# Fitting an antibody to a PqqD family protein

A tryptophan, with its broad aromatic ring, sits just past the end of a helix in our target, a PqqD family protein from Streptomyces. The binder is an antibody Fv.

Target sequence: MVLHSIRRTARRTGGERPPQKAVVEGLRAEPDLMAKVLPDGRLDLFSPRTGIRHRCGPLGTSMWIALQQNDWDPGRAAAELAPLWGGDEEGIRAELNGWVGEFLAAGLLTIRPH

Starting design: VH: QVQLQESGPGLVKPSETLSLTCTVSGFSILVFPDHWVRQAPGKGLEWLGVIRPNGNTNYNTPFTSRLTISVDTSKNQFSLKLSSVTAADTAVYYCARLNLTNFDHWGQGTLVTVSS VL: EIVLTQSPDFQSVTPKEKVTITCRASQSDRKHFHWYQQKPDQSPKLLIKHASTRLSGIPSRFSGSGSGTDFTLTINSLEAEDAATYYCQQLQNGKPTFGQGTKLEIK

Predicted complex (target, then binder):
Amino acid sequence: MVLHSIRRTARRTGGERPPQKAVVEGLRAEPDLMAKVLPDGRLDLFSPRTGIRHRCGPLGTSMWIALQQNDWDPGRAAAELAPLWGGDEEGIRAELNGWVGEFLAAGLLTIRPH
Amino acid sequence: QVQLQESGPGLVKPSETLSLTCTVSGFSILVFPDHWVRQAPGKGLEWLGVIRPNGNTNYNTPFTSRLTISVDTSKNQFSLKLSSVTAADTAVYYCARLNLTNFDHWGQGTLVTVSS
Amino acid sequence: EIVLTQSPDFQSVTPKEKVTITCRASQSDRKHFHWYQQKPDQSPKLLIKHASTRLSGIPSRFSGSGSGTDFTLTINSLEAEDAATYYCQQLQNGKPTFGQGTKLEIK
Repeated sequence: MVLHSIRRTARRTGGERPPQKAVVEGLRAEPDLMAKVLPDGRLDLFSPRTGIRHRCGPLGTSMWIALQQNDWDPGRAAAELAPLWGGDEEGIRAELNGWVGEFLAAGLLTIRPH
Repeated sequence: QVQLQESGPGLVKPSETLSLTCTVSGFSILVFPDHWVRQAPGKGLEWLGVIRPNGNTNYNTPFTSRLTISVDTSKNQFSLKLSSVTAADTAVYYCARLNLTNFDHWGQGTLVTVSS
Repeated sequence: EIVLTQSPDFQSVTPKEKVTITCRASQSDRKHFHWYQQKPDQSPKLLIKHASTRLSGIPSRFSGSGSGTDFTLTINSLEAEDAATYYCQQLQNGKPTFGQGTKLEIK
């Protein structure tokens, strides 16, 4: 479930998510999040602090890893993901912002100003 | 714990098809793109191509007519077929995982000799 | 069309000396530029990622630097075990490109 999943817009973001081109600053992961990549490429996320559990498919796994390795900066993560998929950076950025919204709504990420 | 290991015949006759398989353990091939790289004796590294998690492939230009990369997700394996080989295709063949921009894990490499 | 040009192609060096290897990239972001070490009969090993970040377990005598299109790998006090071929690599438009390699031998 890879490229077709990128184009789906009706996932867990039906309520509240940032605009696809908006800059989301100050993103941070929940502290002490436990992350496990399953043998089939799904990602299990668990917050012992909040008790929240979240599971996403391999595309979400790739998006999470790209965010984590880029200081939770969606612009930098999208810039790295686009060459990997040989794709449109603007389109990848839009999909990644949707995933950021899903992770925010699930309580796995937070926005914390200084 | 991520490991990649190449397997396949070490000797291939000219004009036949070279076929290799990379078995990946400790990580799902659905998450990061998988690449093939080769190295002719005494020469540098030559990128052959990639298969992406969505199944899309991209091949280095000299190989576009001869190269096929495929995946078997049930076995966590990906494979290379190179048709119409000549002595110039004699090389050590590596599979490698691209972690966003860099190759952080490589197989041991397997020498394939193209000879009569 | 993307070319990475390393210099020198070959260098014979004495232990304890400082060695500098250069790589000219056609265009680069530091996060897309990396260095690999390949000892004889071994697979390449990622040495430095993102132009300057050493991987865990890599000795501190190795360092990377660079900006724009010019990148360097420095070995500040060469040891005999550093005899190897070194490759730069850039990722651009989803395609990895390697430099031609720099072979270091011990005198």

Every structure and outcome here comes from computation, not from measurement. Target residues, such as that tryptophan, W85, have no prefix. Binder residues carry H: or L: for the heavy or light chain and are numbered sequentially along each. Each variant is built on and compared with the best design so far, initially the starting design, which the model cannot place on the target with confidence.

## The first and third loops of each chain

What does H:L100→R do, putting a positive charge in CDR-H3 where the leucine has no established contacts?

Prediction: Binding is predicted to weaken. With the placement still uncertain, no contact explains why.

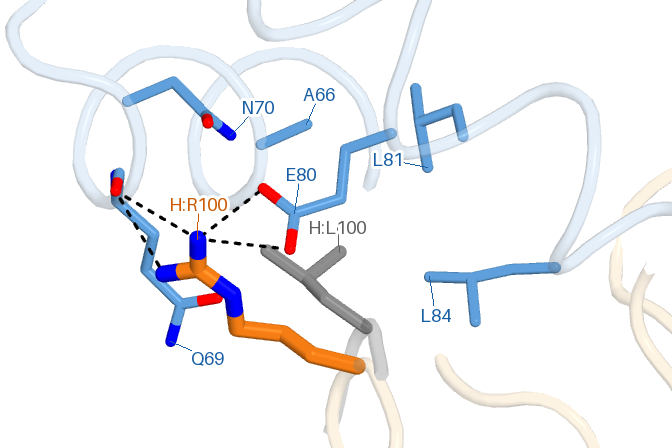
H:L100→R near Q69, E80 and L84, with the old side chain gray, the new one orange and target residues blue. These views use one predicted model apiece and draw its polar contacts as dashes; the text follows the consensus of the predictions, so the two can differ.

Do two hydrophobic side chains, L:K31→I + L:G94→M, help at CDR-L1 and CDR-L3 positions whose partners are unknown?

Prediction: The variant is less likely to bind, by the model. It finds no reliable position, so the cause is unclear.

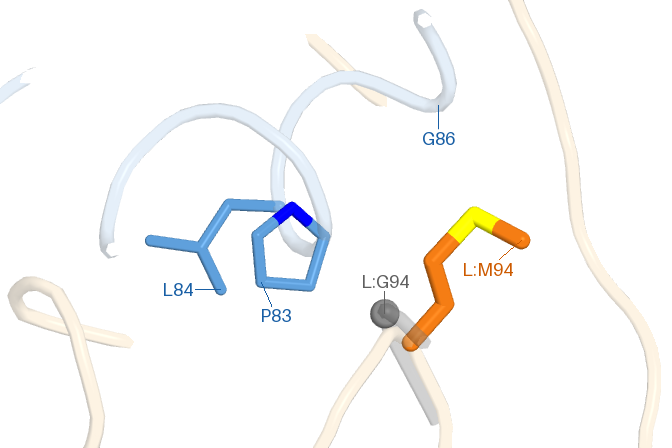
L:G94→M with P83, L84 and G86.

What about smaller side chains, H:V31→A + L:N93→S, again with no known contacts to go on?

Prediction: Predicted binding is weaker. The complex remains too uncertain to suggest a reason.

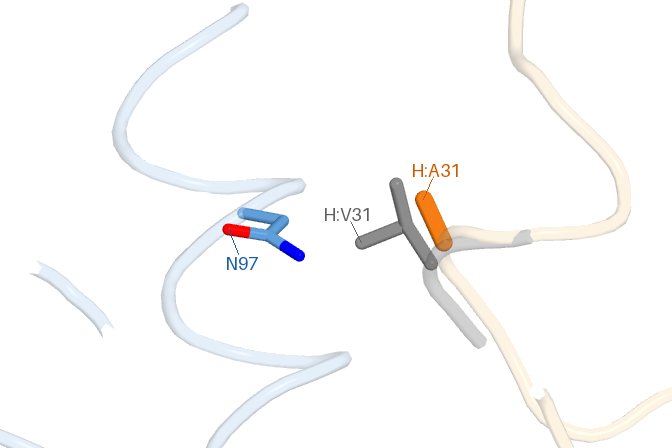
H:V31→A near N97, with the old binder overlaid on the new pose.

How does H:S28→D fare, replacing a CDR-H1 serine that has no defined partner with an acid?

Prediction: This edit is predicted to weaken binding, and it yields no dependable contacts to interpret.

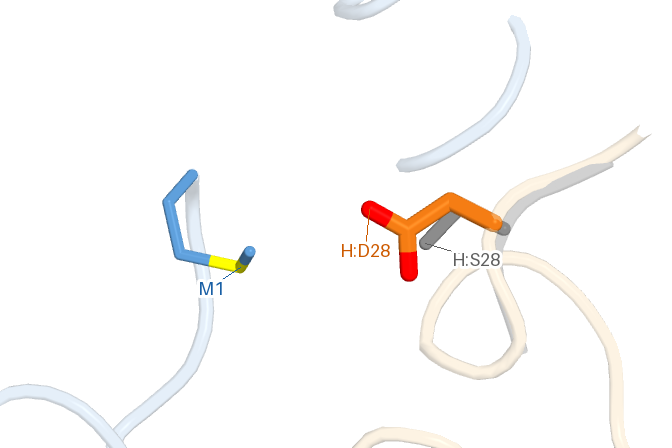
H:S28→D near M1, with the old binder overlaid on the new pose.

What happens with L:P96→W, which puts a large ring in CDR-L3 in place of a proline with no known contacts?

Prediction: Predicted binding is much stronger, and the edit is carried forward. The antibody now takes a definite position, with L:W96 against L84. Covering that hydrophobic leucine may anchor it, though removing proline could also reshape the loop.

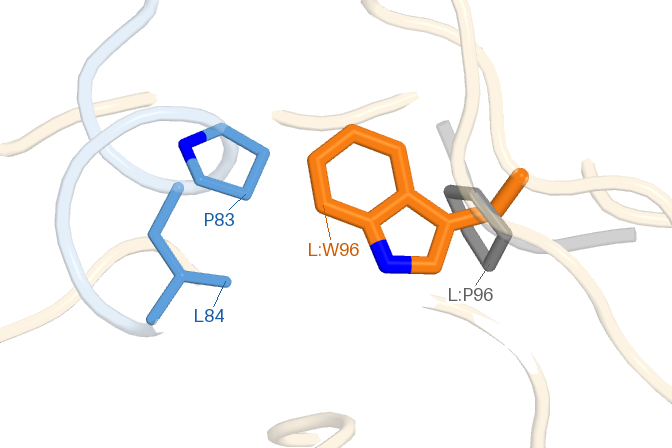
L:P96→W with P83 and L84.

## CDR-H1 and the loops around it

H:L30 now rests against D40 and P58, and H:L100 against E80 and L84. What follows from H:L30→G + H:L100→R?

Prediction: The model finds binding far less likely and can no longer place the antibody reliably. Losing two hydrophobic side chains probably costs more than any attraction between arginine and E80 could repay.

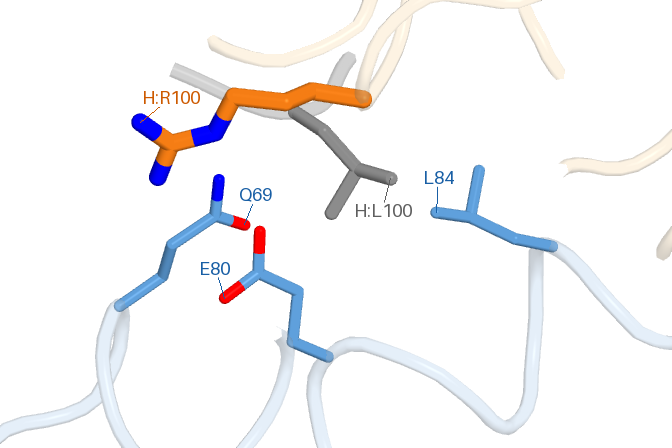
H:L100→R with Q69, E80 and L84.

H:S28 hydrogen-bonds to the backbone of P39, while H:P33 touches L84. How does H:S28→A + H:P33→F compare?

Prediction: The pair is predicted to strengthen binding greatly, and both edits stay. H:A28 meets D40, and H:F33 spans L84 and W85. The antibody shifts: H:P53 reaches S62, H:N54 reaches W85, and the H:V31 backbone hydrogen-bonds to S62. Packing of H:V31 and H:F32 against S62 is lost, as is that of H:L30 against P58. An aromatic ring plausibly suits the leucine and tryptophan patch, but neither edit is tested alone.

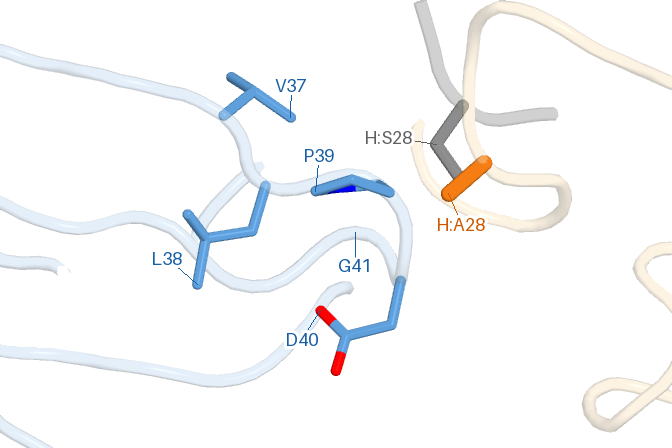
H:S28→A beside the stretch from V37 to G41.

H:V31 lies against G41 and T61 while its backbone bonds to S62, and L:W96 covers L84. What is the net effect of H:V31→I + L:W96→A?

Prediction: Predicted binding is stronger, making this the best design so far. H:I31 keeps the valine's contacts and adds P58. L:A96 has no consistent partner, but H:L98 now meets L84, H:F33 reaches L81 and H:L100 reaches Q69. Gone are the H:A28 packing against D40, a hydrogen bond from H:R52 to the L84 backbone, and a salt bridge between L:K31 and E80. Closer heavy-chain packing may make the tryptophan dispensable, although the two edits' effects cannot be separated.

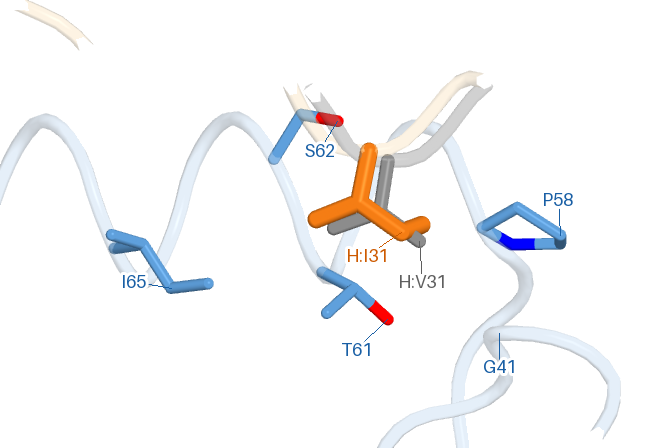
H:V31→I among G41, P58, T61, S62 and I65.

H:L30 now only grazes S62. Does removing its side chain with H:L30→G matter?

Prediction: Binding is predicted to weaken, so leucine stays. H:G30 brushes P58 and H:R52 regains its bond to L84, but H:F33 loses L81 and H:L100 loses Q69. Leucine may support a loop shape that flexible glycine holds less well.

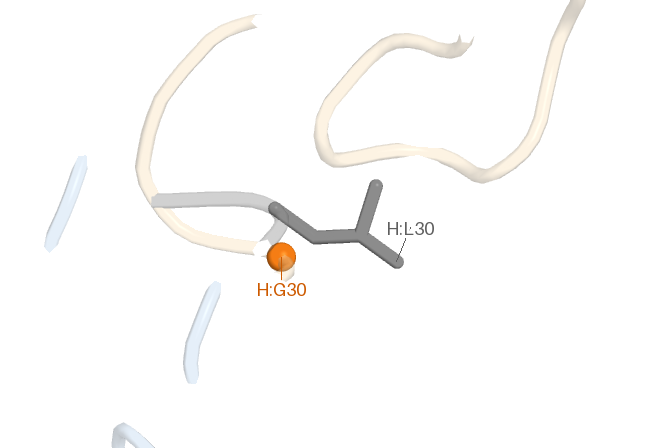
H:L30→G, with no target residue near enough to draw.

H:A28 lightly touches L38 through G41, and H:I31 fits against G41, P58 and T61, its backbone bonded to S62. What comes of H:A28→R + H:I31→L?

Prediction: This variant is far less likely to bind, by the model, and its position becomes uncertain. Arginine may crowd the nearby target loop, or leucine's different branching may fit poorly.

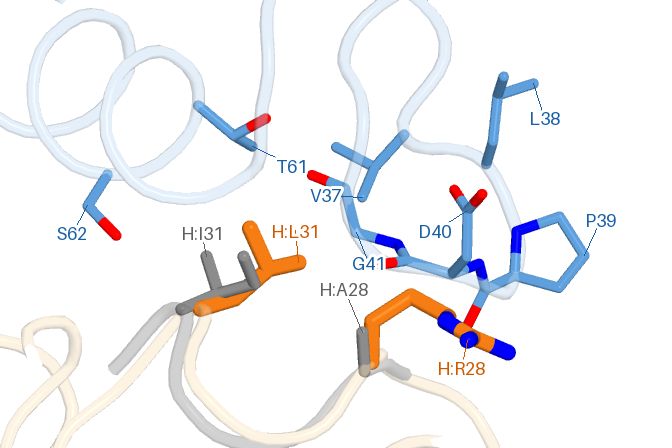
H:A28→R + H:I31→L overlaid on the earlier pose, near V37 through G41, T61 and S62.

L:N93 skims P83, G86 and G87, while H:I31 occupies its niche beside P58. How do two tyrosines, H:I31→Y + L:N93→Y, fare there?

Prediction: Predicted binding is much weaker. No trustworthy complex emerges, perhaps because tyrosine is too large for the isoleucine's space, though either edit could be responsible.

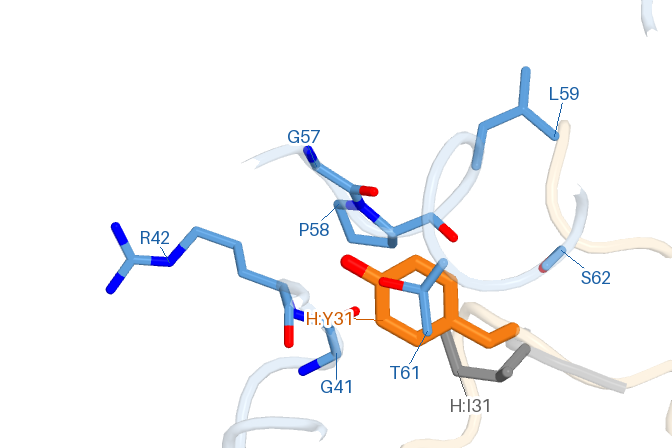
H:I31→Y overlaid on the earlier pose, near G41, P58, T61 and S62.

H:F27 makes only glancing contact with V37, as L:N93 does with P83, G86 and G87. What does enlarging both with H:F27→Y + L:N93→W do?

Prediction: The edits are predicted to weaken binding sharply. H:Y27 has no lasting contact, and L:W93 still only skims the same residues. H:R52 bonds to the L84 backbone and H:L100 trades Q69 for L81, while H:I31 loses P58. Extra bulk at the edges seems to disturb packing elsewhere.

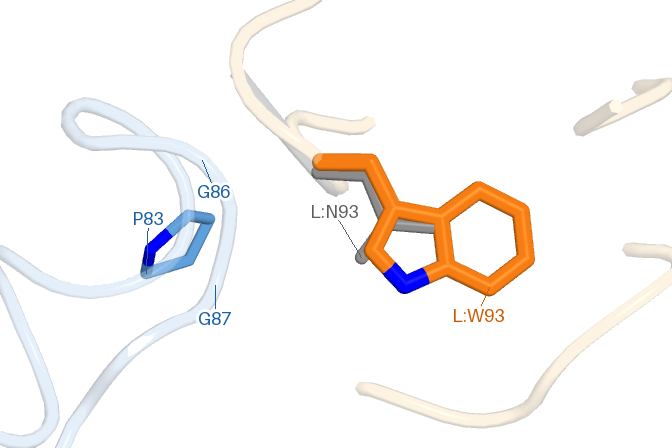
L:N93→W with P83, G86 and G87.

Suppose the side chain against G41, P58 and T61 is removed, and the one skimming P83, G86 and G87 becomes aromatic. Where does H:I31→G + L:N93→F lead?

Prediction: Modelled binding is far weaker. H:G31 merely brushes P58, T61 and S62, and L:F93 remains peripheral. New contacts of H:A28 with P39, H:L30 with P58 and H:N54 with L59 apparently cannot compensate, possibly because the isoleucine's space is left empty.

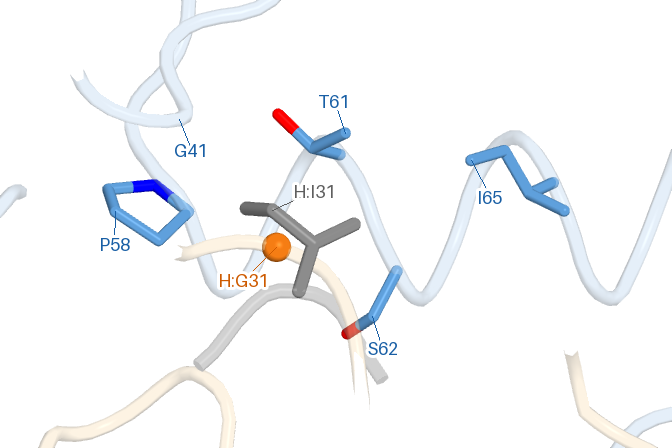
H:I31→G with G41, P58, T61, S62 and I65.

H:L100 lies along I65, A66 and Q69, and H:I31 against G41, P58 and T61. What if both stay hydrophobic but change shape, with H:I31→M + H:L100→I?

Prediction: By the model, binding becomes much less likely, and the antibody has no reliable placement. This suggests that shape matters, beyond hydrophobicity, at one or both positions.

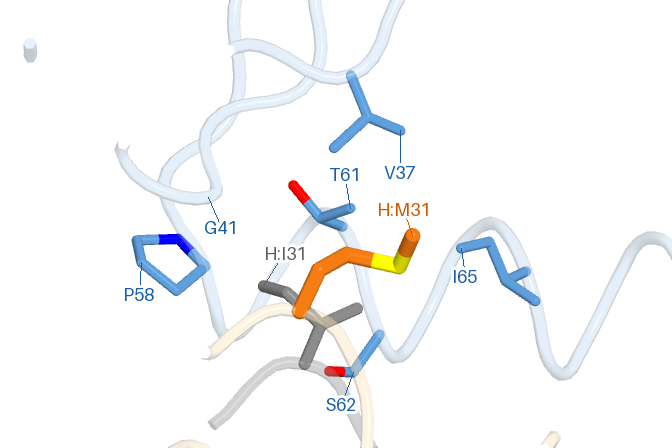
H:I31→M with V37, G41, P58 and T61.

## Around L84 and W85

H:R52 lies against W85, and H:F27 grazes V37. How does H:F27→V + H:R52→L change things?

Prediction: Predicted binding is far weaker. H:V27 has no stable partner, H:L52 only brushes L84, and H:I31 loses P58. Arginine's long chain and flat, charged tip may suit a tryptophan ring better than the shorter leucine does, though the other edit may contribute.

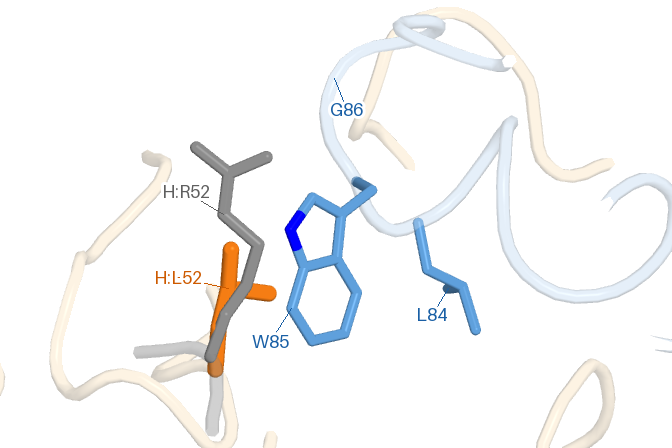
H:R52→L with L84, W85 and G86.

H:N54 also touches W85, while L:H32 meets P83 and hydrogen-bonds to the E80 backbone. What results from H:N54→H + L:H32→N?

Prediction: The exchange is predicted to weaken binding greatly. H:H54 contacts L59 instead of W85, and L:N32 keeps P83 but lacks the hydrogen bond. These losses probably outweigh a new contact between H:L100 and E80.

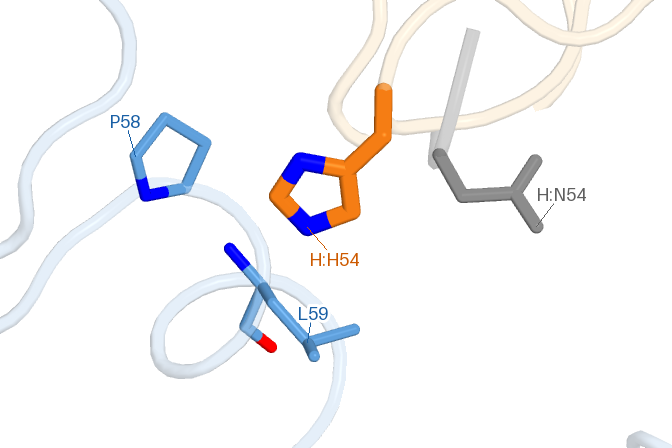
H:N54→H near P58 and L59, with the old binder overlaid on the new pose.

H:F33 covers L81, L84 and W85, and H:A28 sits loosely beside L38 through G41. What do the more polar residues of H:A28→S + H:F33→H bring?

Prediction: The variant is much less likely to bind, by the model, which cannot settle on a placement. Serine was present in an earlier, well-placed design, so suspicion falls on histidine, a polar ring facing a hydrophobic patch.

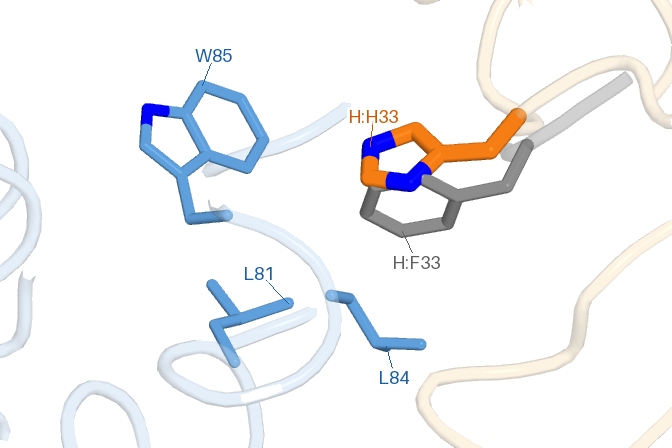
H:F33→H overlaid on the earlier pose, with L81, L84 and W85.

In CDR-H3, H:L98 touches L84, and H:L100 touches I65, A66 and Q69. How does H:L98→K + H:L100→W compare?

Prediction: Predicted binding is weaker. H:K98 still meets L84, and H:W100 adds E80 and L81 to the leucine's partners. The H:R52 bond to L84 and the L:K31 salt bridge return, but H:F33 loses L81. A charge beside L84 may be costly, or tryptophan may displace the phenylalanine.

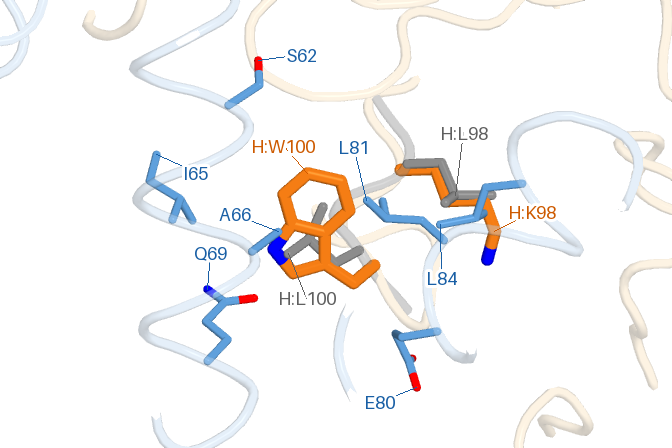
H:L98→K + H:L100→W with I65, A66, Q69, E80, L81 and L84.

## The whole interface

The best design overall carries H:S28→A + H:V31→I + H:P33→F + L:P96→A. Its interface is modelled with confidence, and its predicted binding is far stronger than the starting design's.

Final design: VH: QVQLQESGPGLVKPSETLSLTCTVSGFAILIFFDHWVRQAPGKGLEWLGVIRPNGNTNYNTPFTSRLTISVDTSKNQFSLKLSSVTAADTAVYYCARLNLTNFDHWGQGTLVTVSS VL: EIVLTQSPDFQSVTPKEKVTITCRASQSDRKHFHWYQQKPDQSPKLLIKHASTRLSGIPSRFSGSGSGTDFTLTINSLEAEDAATYYCQQLQNGKATFGQGTKLEIK

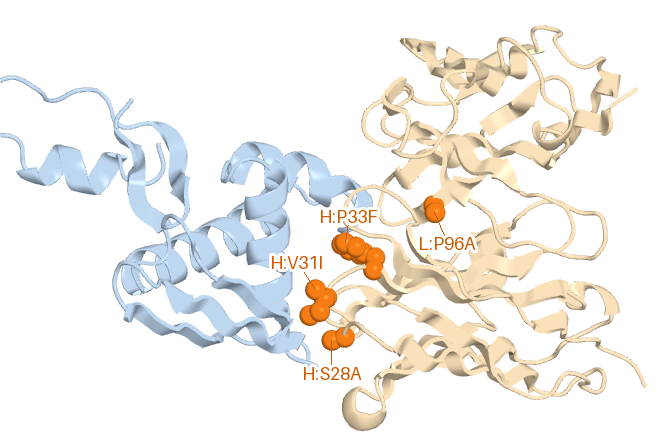
The final complex, with the target pale blue, the binder pale orange and side chains that differ from the start as orange spheres.

The predictions favor hydrophobic cover for L81, L84 and W85: phenylalanine at H:33, with leucines at H:98 and L:91 against L84. H:R52, H:P53 and H:N54 surround W85, while L:H32 and the backbone of L:G94 hydrogen-bond to the backbones of E80 and P83, respectively.

Along the helix from P58 to Q69, they favor closely fitting nonpolar side chains: isoleucine at H:31 with its backbone bonded to S62, H:F32 against I65, and leucine at H:100.

They disfavor glycine at H:30 and arginine at H:100, each tested alone. Paired edits argue more tentatively against replacing H:I31 or the residues around W85, putting polar side chains at H:33 or H:98, and adding aromatic bulk at L:93. On this target, the model favors a close fit to both hydrophobic surfaces over simply adding contacts.